Scientist: The surface our nanobody covers on its target, a PqqD family protein, consists of a strand and the helices beside it.

The target sequence is: MSEEHTADTGAKSRYEEIRALKPLRQGTFLGEEGEKFYVAKSEEEVYELSPLAYYIWLLCDGEHTVEDVANTISSEVNMPLEDIVEPLVEVLESLHGAQLVVY

The starting nanobody is: QVQLQESGGGLVQPGGSLRLSCAASGFTSKYYEDSWVRQAPGEGREWVSRIISTDGSTYYADSVKGRFTIARDNVKNTLYLLMDSLKSDDTAVYYCARTNLLVRLRSGPNYWGQGTQVTVSS

The two are predicted to dock like this:
């Protein structure tokens, strides 16, 4: 069923659902080649992360909330928090789907 | 959870046309590459076509170029493969697949459908 204003991005809603959770990275960093960062879940399950995905994966230490991570990125790149939330959620959900992050 | 589900396969005569559909559900990232991959009896999987979500760029294997068209309906979250001028060697199980461009699995697409059979016979 569609809502009256279906232009709302799922990212803001998803952020509110996960903002207090403490994501913990999984897997082992193998190295980088160019702008590609490789993380292994096992010998046969290796993922190539974009630079942003790798940066966020490193921040997922199990001790900081998603909101803490968003604030860290906002400060590090000098961008308003409202510009960080959507790309952060997209990256976190991509990492979570691959089980490279657990909440 | 995330799911890719193909449909639209069937029996068709040489020279005929068919449209395959792949419904995507549960995906949240807008950064992906969708593809069609086929497997003929007794053979390995063969890449057929790809479409990139961000700019809509499309790519085709030489064996299908000019005959097949990949397209996506973003409103319905459905990937299509329009197949024209079908030949007997197009007979195969056709899979749709999705690669997450932010977190790419090295061995192949991150997600696969279950496949739909296309049979081209006289």
């Amino acid at each position: 069923m569609s809502e009256e204003h279906t232009a709302d991005t799922g990212a803001k809603s998803r952020y509110e659902e996960i903002r207090a959770l403490k994501p913990l990275r999984q897997g082992t960093f193998l190295g980088e080649e160019g702008e590609k960062f490789y993380v292994a879940k096992s010998e046969e399950e290796v993922y190539e992360l974009s630079p942003l995905a790798y940066y966020i994966w490193l921040l997922c230490d199990g001790e900081h909330t998603v909101e803490d991570v968003a604030n860290t990125i906002s400060s590090e790149v000098n961008m308003p928090l409202e510009d960080i939330v959507e790309p952060l959620v997209e990256v976190l959900e991509s990492l979570h789907g691959a089980q490279l992050v657990v909440y | 959870q995330v799911q890719l589900q193909e449909s639209g396969g069937g029996l068709v005569q040489p020279g005929g046309s068919l449209r395959l559909s792949c419904a995507a559900s549960g995906f949240t990232s807008k950064y992906y590459e969708d593809s069609w991959v086929r497997q003929a009896p007794g053979e390995g999987r063969e890449w057929v076509s790809r479409i990139i979500s961000t700019d809509g760029s499309t790519y085709y294997a030489d064996s299908v170029k000019g005959r097949f068209t990949i397209a996506r309906d973003n409103v319905k979250n459905t990937l299509y493969l329009l197949m024209d001028s079908l030949k007997s060697d197009d007979t195969a199980v056709y899979y749709c697949a999705r690669t997450n461009l932010l977190v790419r699995l090295r061995s192949g697409p991150n997600y696969w459908g279950q496949g739909t059979q296309v049979t081209v016979s006289s």

How do they meet?

Colleague: Every structure and binding outcome here comes from computational prediction, not measurement. The binder's CDR3 loop runs along that strand, with Leu102, Arg104 and Arg106 pairing backbone to backbone with target Ser50, Glu48 and Val46. Binder Val103 rests against target Tyr47, Ser94 and Leu95, and binder Asn100 hydrogen-bonds to that serine. In CDR1, Lys30 forms a salt bridge with target Glu86, and Tyr31 lies against target Glu90.

Scientist: What does S29Y+L102W+L105R do?

Colleague: It is predicted to stabilize the complex and becomes the baseline, the design that edits build on and are compared with. Binder Trp102 keeps the backbone pairing, settles against target Leu52, Glu90 and Val91, and hydrogen-bonds to Glu90. Binder Tyr29 also meets that glutamate, while Arg105 lies on target Tyr47 as leucine did. The broad indole ring plausibly covers the helices better, but this variant alone cannot apportion credit.

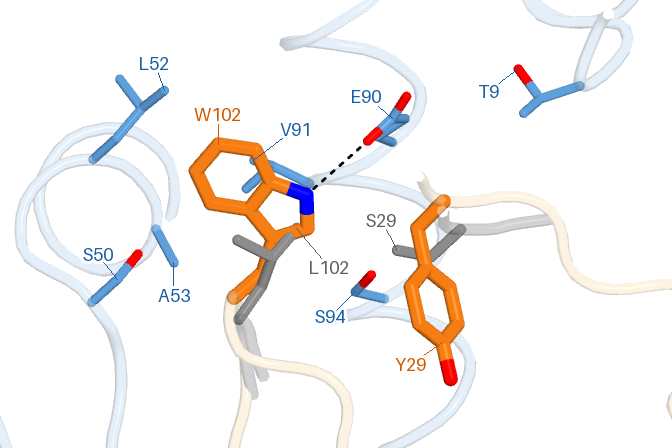
L102W and S29Y near target Leu52, Glu90 and Val91, with old side chains gray, new ones orange and target residues blue. Dashes in these pictures mark polar contacts in a single prediction; the text goes by what most predictions agree on, which may be fewer bonds.

Scientist: What about W102A?

Colleague: That is expected to be a weaker binder. Alanine still pairs with target Ser50, but its methyl group cannot replace the ring against target Leu52, Glu90 and Val91. Binder Lys30 also loses contacts with target Thr9 and Glu90. Position 102 evidently contributes more than its backbone.

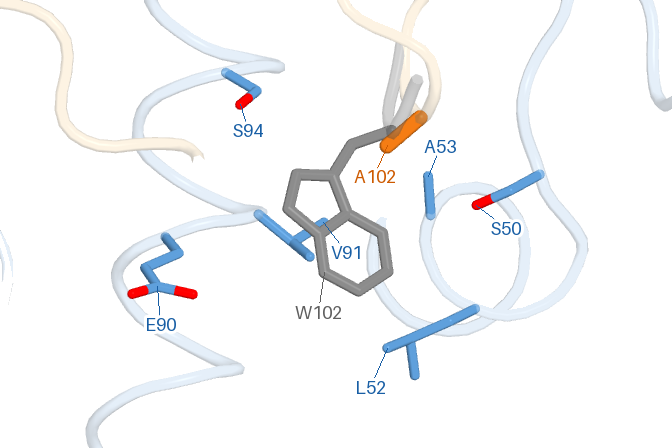
W102A beside target Ser50, Leu52, Glu90 and Val91.

Scientist: And K30R+W102L+R104Y?

Colleague: It is predicted to destabilize the complex greatly. Binder Arg30 moves the salt bridge from target Glu86 to Glu90. Leu102 gives up target Leu52, Val91 and the hydrogen bond to Glu90, while Tyr104 stays on target Glu48 without a complementary charge. A new salt bridge from binder Arg105 to target Glu45 apparently cannot compensate.

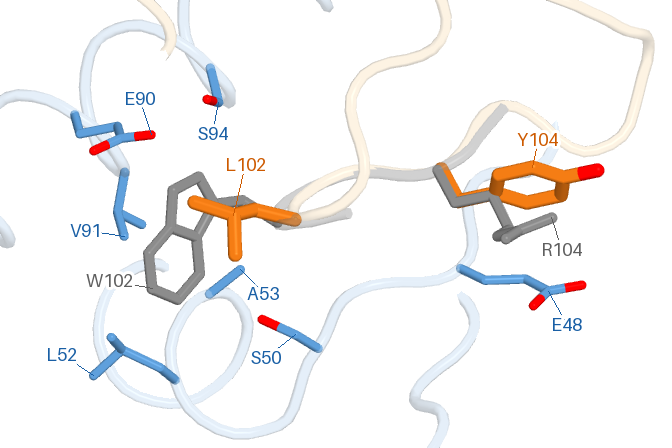
W102L and R104Y with target Glu48, Leu52, Glu90 and Val91.

Scientist: How does K30N+R104Q+R105S fare?

Colleague: Predicted stability is essentially unchanged, so the baseline stays. Binder Asn30 replaces the salt bridge with hydrogen bonds to target Glu86 and the backbone of Ala7. Gln104 and Ser105 preserve the contacts with target Glu48 and Tyr47. These positive charges therefore look dispensable, at least in this combination.

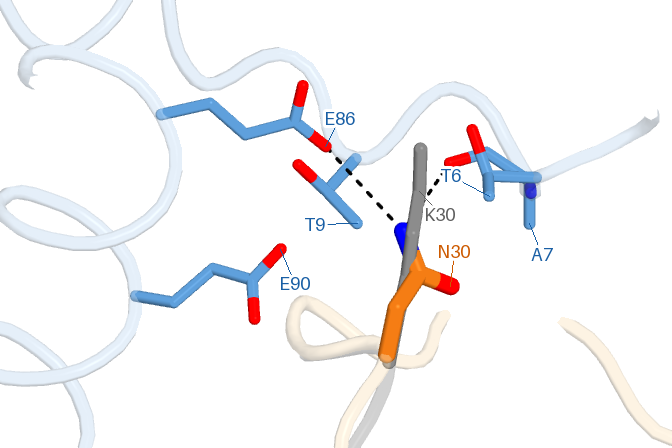
K30N near target Ala7, Thr9, Glu86 and Glu90.

Scientist: What happens with N100L?

Colleague: A much weaker binder is expected. Binder Asn100 hydrogen-bonds to target Ser94, and with leucine there the nanobody cannot be placed reliably. Leucine is similar in size but has no polar side-chain atoms, which suggests that the amide helps anchor CDR3.

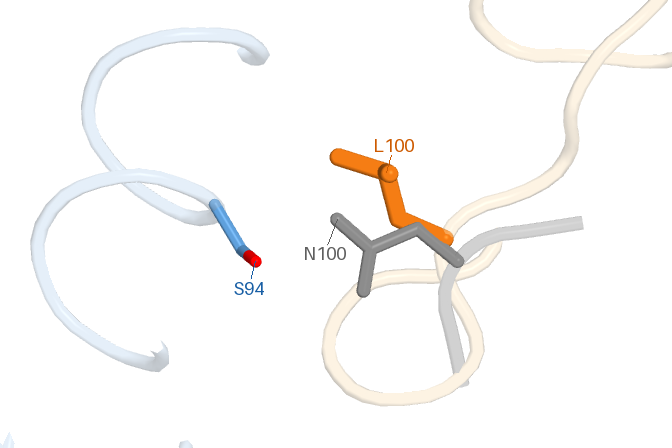
N100L next to target Ser94.

Scientist: And K30S+R106V?

Colleague: This pair is predicted to stabilize the complex, and both edits enter the baseline. Binder Val106 retains the pairing and packing with target Val46 and adds Tyr38 and Tyr47. Valine favors strands and probably suits those aromatic neighbors. Binder Ser30 lets go of target Thr9 and Glu86, and hydrogen-bonds to Glu90 through side chain as well as backbone. Either edit could supply the gain.

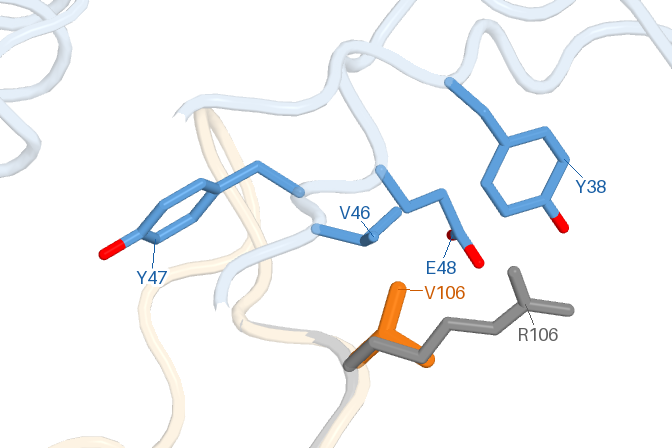
R106V among target Tyr38, Val46 and Tyr47.

Scientist: What does W102R do?

Colleague: It is predicted to destabilize the complex severely. The binder shifts, and Arg102 only grazes target Val46, keeping none of tryptophan's contacts, even the backbone pairing. A flexible, charged chain seems a poor match for target Leu52 and Val91, despite the glutamate nearby.

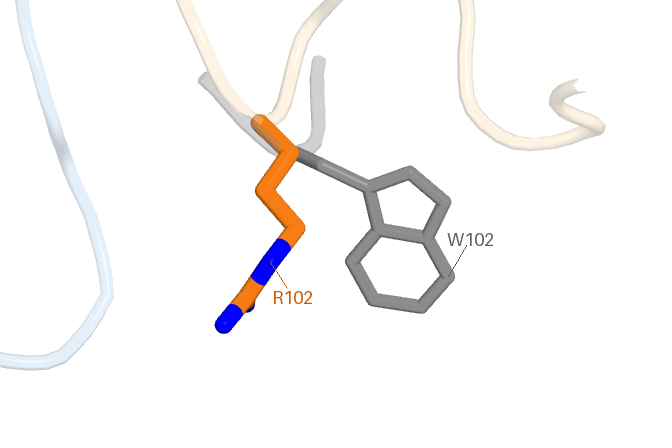
W102R with the old binder laid onto the new pose and no target residue close enough to draw.

Scientist: How about Y29T+W102L?

Colleague: It is expected to bind about as well as the baseline, and is not adopted. Binder Leu102 keeps only the pairing with target Ser50. However, binder Thr29 moves from target Glu90 to Glu93 and Ser94, while binder Thr28 hydrogen-bonds to Glu93 and the Tyr31 backbone to Glu90. These CDR1 gains may offset the missing ring.

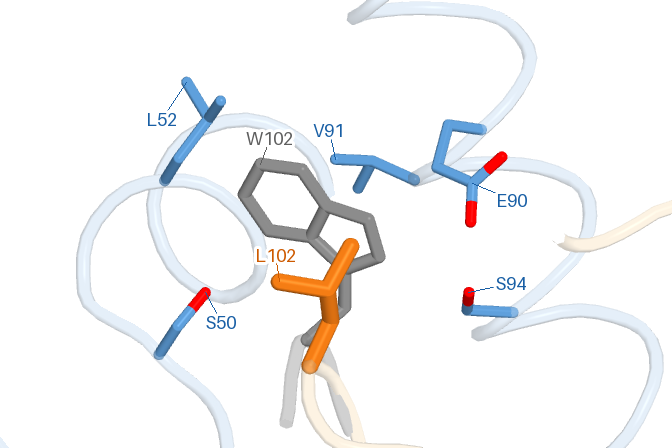
W102L beside target Ser50, Leu52, Glu90 and Val91.

Scientist: And Y29G+T99R+W102L?

Colleague: Here a weaker binder is expected. Binder Gly29 has no side chain to lay against target Glu90, and Arg99, like the threonine it replaces in CDR3, finds no lasting partner. Binder Leu102 reaches target Glu90 but not Leu52 or Val91. New contacts from binder Tyr31 and Arg105 seem insufficient to repay the lost packing.

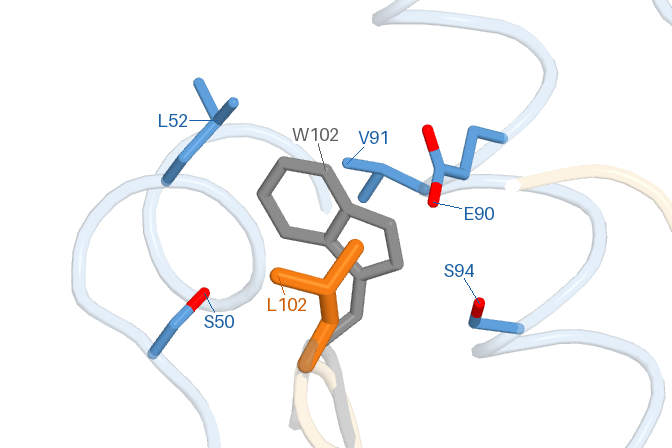
W102L with target Leu52, Glu90, Val91 and Ser94.

Scientist: What about S30K+W102L+N110Y?

Colleague: Together they are predicted to destabilize the complex greatly. Binder Lys30 recovers the salt bridge to target Glu86 but forfeits serine's side-chain bond to Glu90, which binder Tyr29 also leaves. Leu102 holds only its backbone pairing, and Tyr110 in CDR3 merely brushes target Tyr47 and Gly97. Losses in both loops may be adding up.

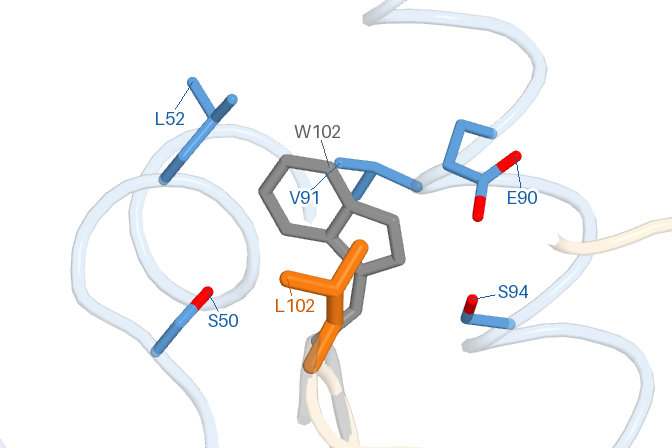
W102L near target Ser50, Leu52 and Val91.

Scientist: What does W102L do alone?

Colleague: It is expected to give a weaker binder. Leucine keeps target Ser50 and Val91 but loses Leu52 and Glu90, so hydrophobicity alone apparently cannot replace the indole's breadth and hydrogen bond. Since Y29T+W102L comes out level with the baseline, Thr29 probably compensates in that setting.

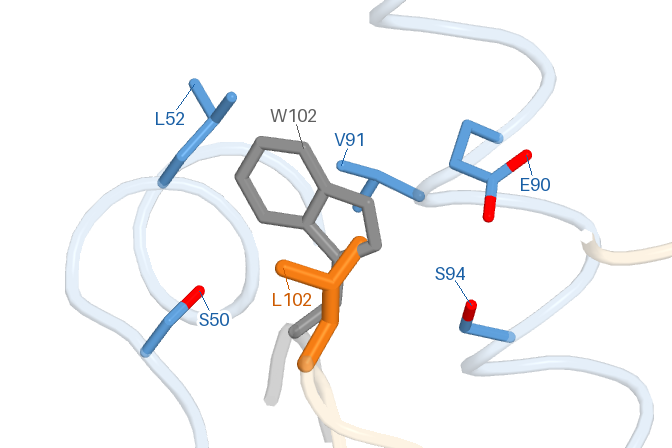
W102L alongside target Leu52, Glu90 and Val91.

Scientist: How does S30Y+W102Y+V106W compare?

Colleague: It is expected to be a far weaker binder. Binder Tyr102 imitates tryptophan fairly well, hydrogen-bonding to target Glu90 and touching Val91 and Ser94, though it misses Leu52. Binder Tyr30 loses serine's side-chain bond, and Trp106 loses target Tyr47. Bulk at 30 or 106 may fit poorly, but these modest contact changes do not fully explain so large a drop.

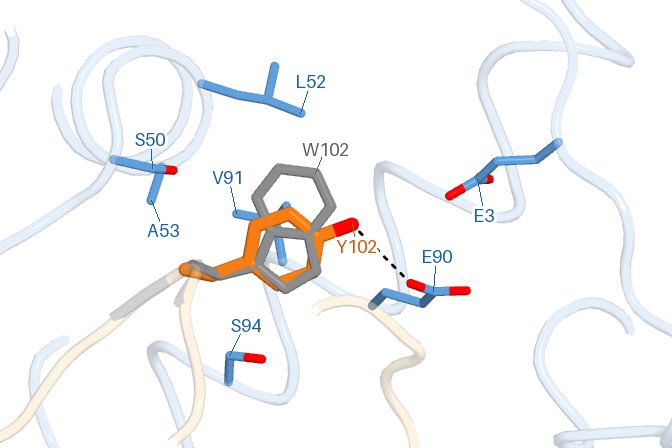
W102Y among target Leu52, Glu90, Val91 and Ser94.

Scientist: And Y29S+W102A+R105W?

Colleague: That variant is predicted to destabilize the complex sharply. Binder Ser29 hardly reaches target Glu90, and Ala102 retains just the backbone pairing. Trp105 lies on target Tyr47 as arginine does, adding no partner. Stripping both aromatic rings from around target Glu90 is the likely cost.

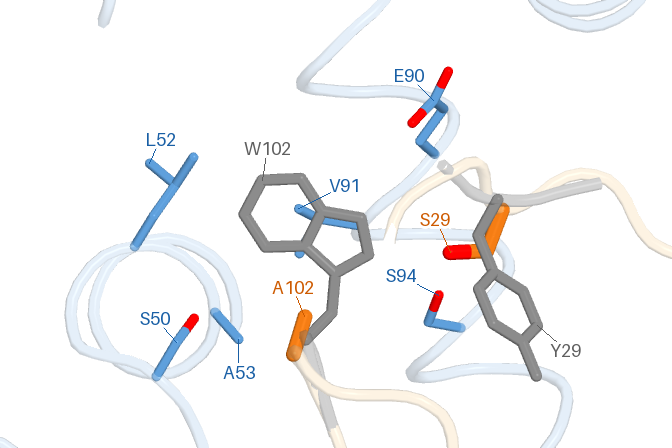
W102A and Y29S near target Leu52, Glu90, Val91 and Ser94.

Scientist: What about N110Y by itself?

Colleague: No real change in stability is predicted, and the baseline stands. Neither side chain engages the target consistently. Elsewhere, binder Arg105 gains a salt bridge to target Glu45 while Tyr29 slips off target Glu90. This makes Tyr110 a less likely culprit in S30K+W102L+N110Y.

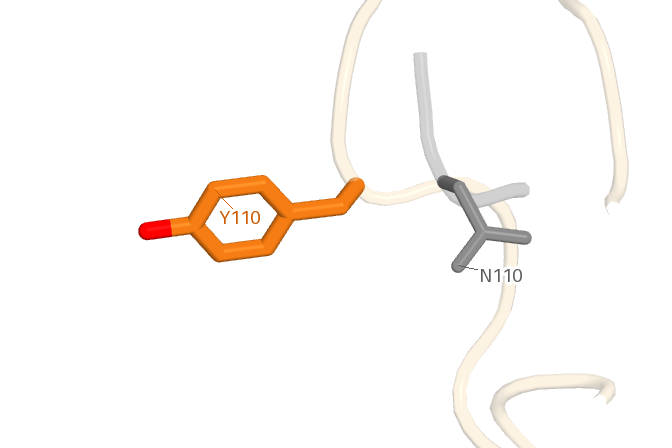
N110Y, with no target residue near enough to be drawn.

Scientist: What comes of T28R+V103K?

Colleague: A far weaker binder is expected, with no dependable placement on the target. In the baseline, binder Thr28 only skims target Glu90, whereas Val103 nestles against target Tyr47, Ser94 and Leu95. Putting a charge into that largely nonpolar site is the likelier problem, although the edits are not separated.

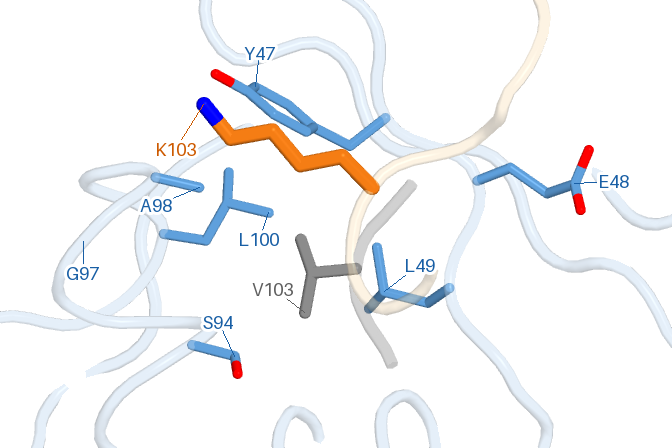
V103K with the variant laid onto the earlier design's pose, near target Tyr47, Leu49 and Ser94.

Scientist: And L101T+R104H?

Colleague: This pair is predicted to destabilize the complex greatly. Binder His104 keeps the backbone pairing with target Glu48 but loses the packing and salt bridge that arginine makes in this baseline. Histidine is shorter and mostly uncharged, which may explain that. Binder Thr101 loses only a faint touch on target Ser50, but could also alter the loop's shape.

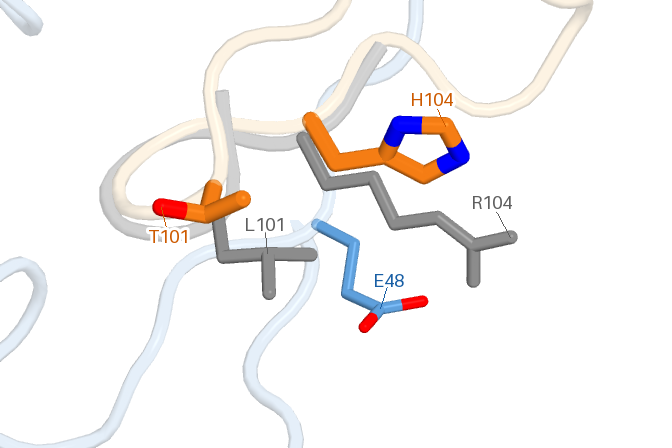
R104H and L101T with target Glu48.

Scientist: What does G108N do?

Colleague: It is predicted to stabilize the complex and joins the baseline. The contacts do not explain why, since neither glycine nor asparagine at this CDR3 position holds on to the target. Replacing glycine might restrain the loop, but that is conjecture.

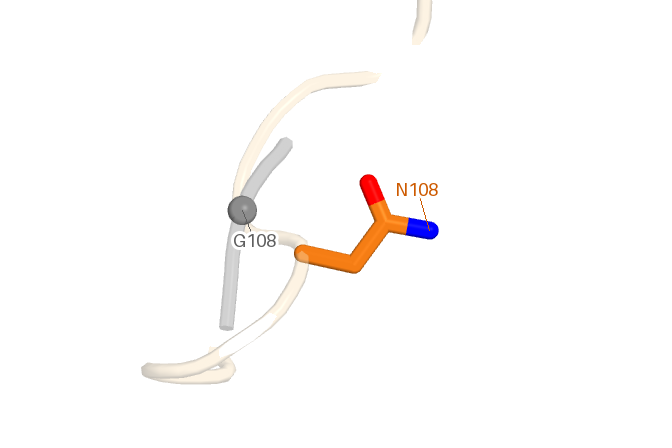
G108N, with no target residue within drawing range.

Scientist: How about T28K+N100D+R104Y?

Colleague: It is expected to be a much weaker binder. Binder Lys28 remains peripheral, Asp100 keeps the hydrogen bond to target Ser94, and Tyr104 loses the salt bridge to target Glu48. Binder Trp102 and Val106 also lose target Pro87 and Tyr38, respectively. Making CDR3 more negative may be unfavorable against this glutamate-rich surface, though no single edit can be blamed.

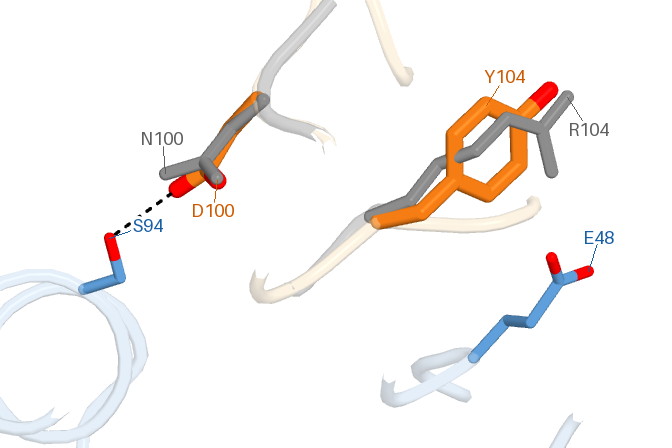
R104Y and N100D beside target Glu48 and Ser94.

Scientist: And Y29N+S30K+V103F?

Colleague: These edits are predicted to destabilize the complex severely, leaving no trustworthy binding arrangement. Baseline Val103 fits among target Tyr47, Leu49, Ser94 and Leu95, where phenylalanine may be too large. The CDR1 edits could disturb contacts with target Glu90, but other variants at 29 and 30 still dock, so suspicion falls mainly on 103.

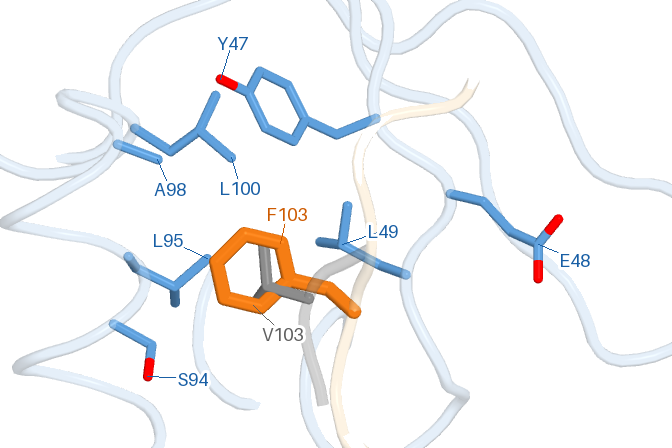
V103F among target Tyr47, Leu49, Ser94 and Leu95.

Scientist: Which design is best overall?

Colleague: The one carrying S29Y+K30S+L102W+L105R+R106V+G108N. It is expected to be a much stronger binder than the starting nanobody, and its interface is modelled with confidence.

Its sequence is: QVQLQESGGGLVQPGGSLRLSCAASGFTYSYYEDSWVRQAPGEGREWVSRIISTDGSTYYADSVKGRFTIARDNVKNTLYLLMDSLKSDDTAVYYCARTNLWVRRVSNPNYWGQGTQVTVSS

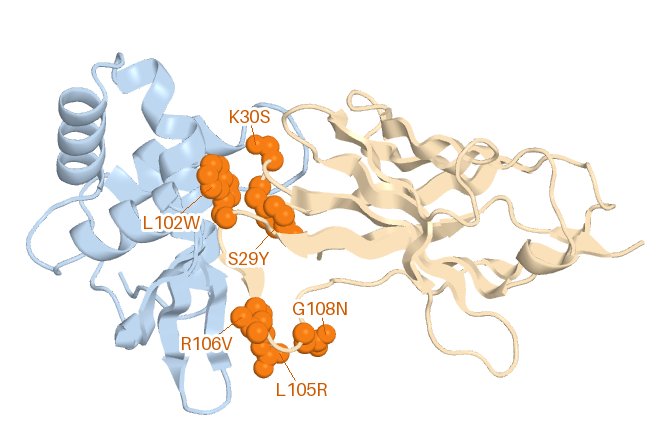
The whole final complex, with the target pale blue, the binder pale orange and side chains that differ from the start as orange spheres.

Scientist: So what does this target want from a binder?

Colleague: The predictions favor a CDR3 whose backbone at 102, 104 and 106 pairs with target Ser50, Glu48 and Val46. Single edits give the clearest support to binder Trp102, which covers target Leu52, Pro87 and Val91 and hydrogen-bonds to Glu90, and to binder Asn100, a polar partner for target Ser94. They also favor asparagine over glycine at 108, for unclear reasons.

Combined edits point more tentatively to compact, nonpolar valines at binder 103 and 106, and to arginine at 104 facing target Glu48, with glutamine tolerated in one combination. Binder 105 touches target Tyr47 with varied side chains. In CDR1, Tyr29 and a small hydrogen-bonding Ser30 suit target Glu90. The predictions argue against shrinking or charging binder 102 and against leucine at 100, and less directly against charge or bulk at 103 and rings at 104.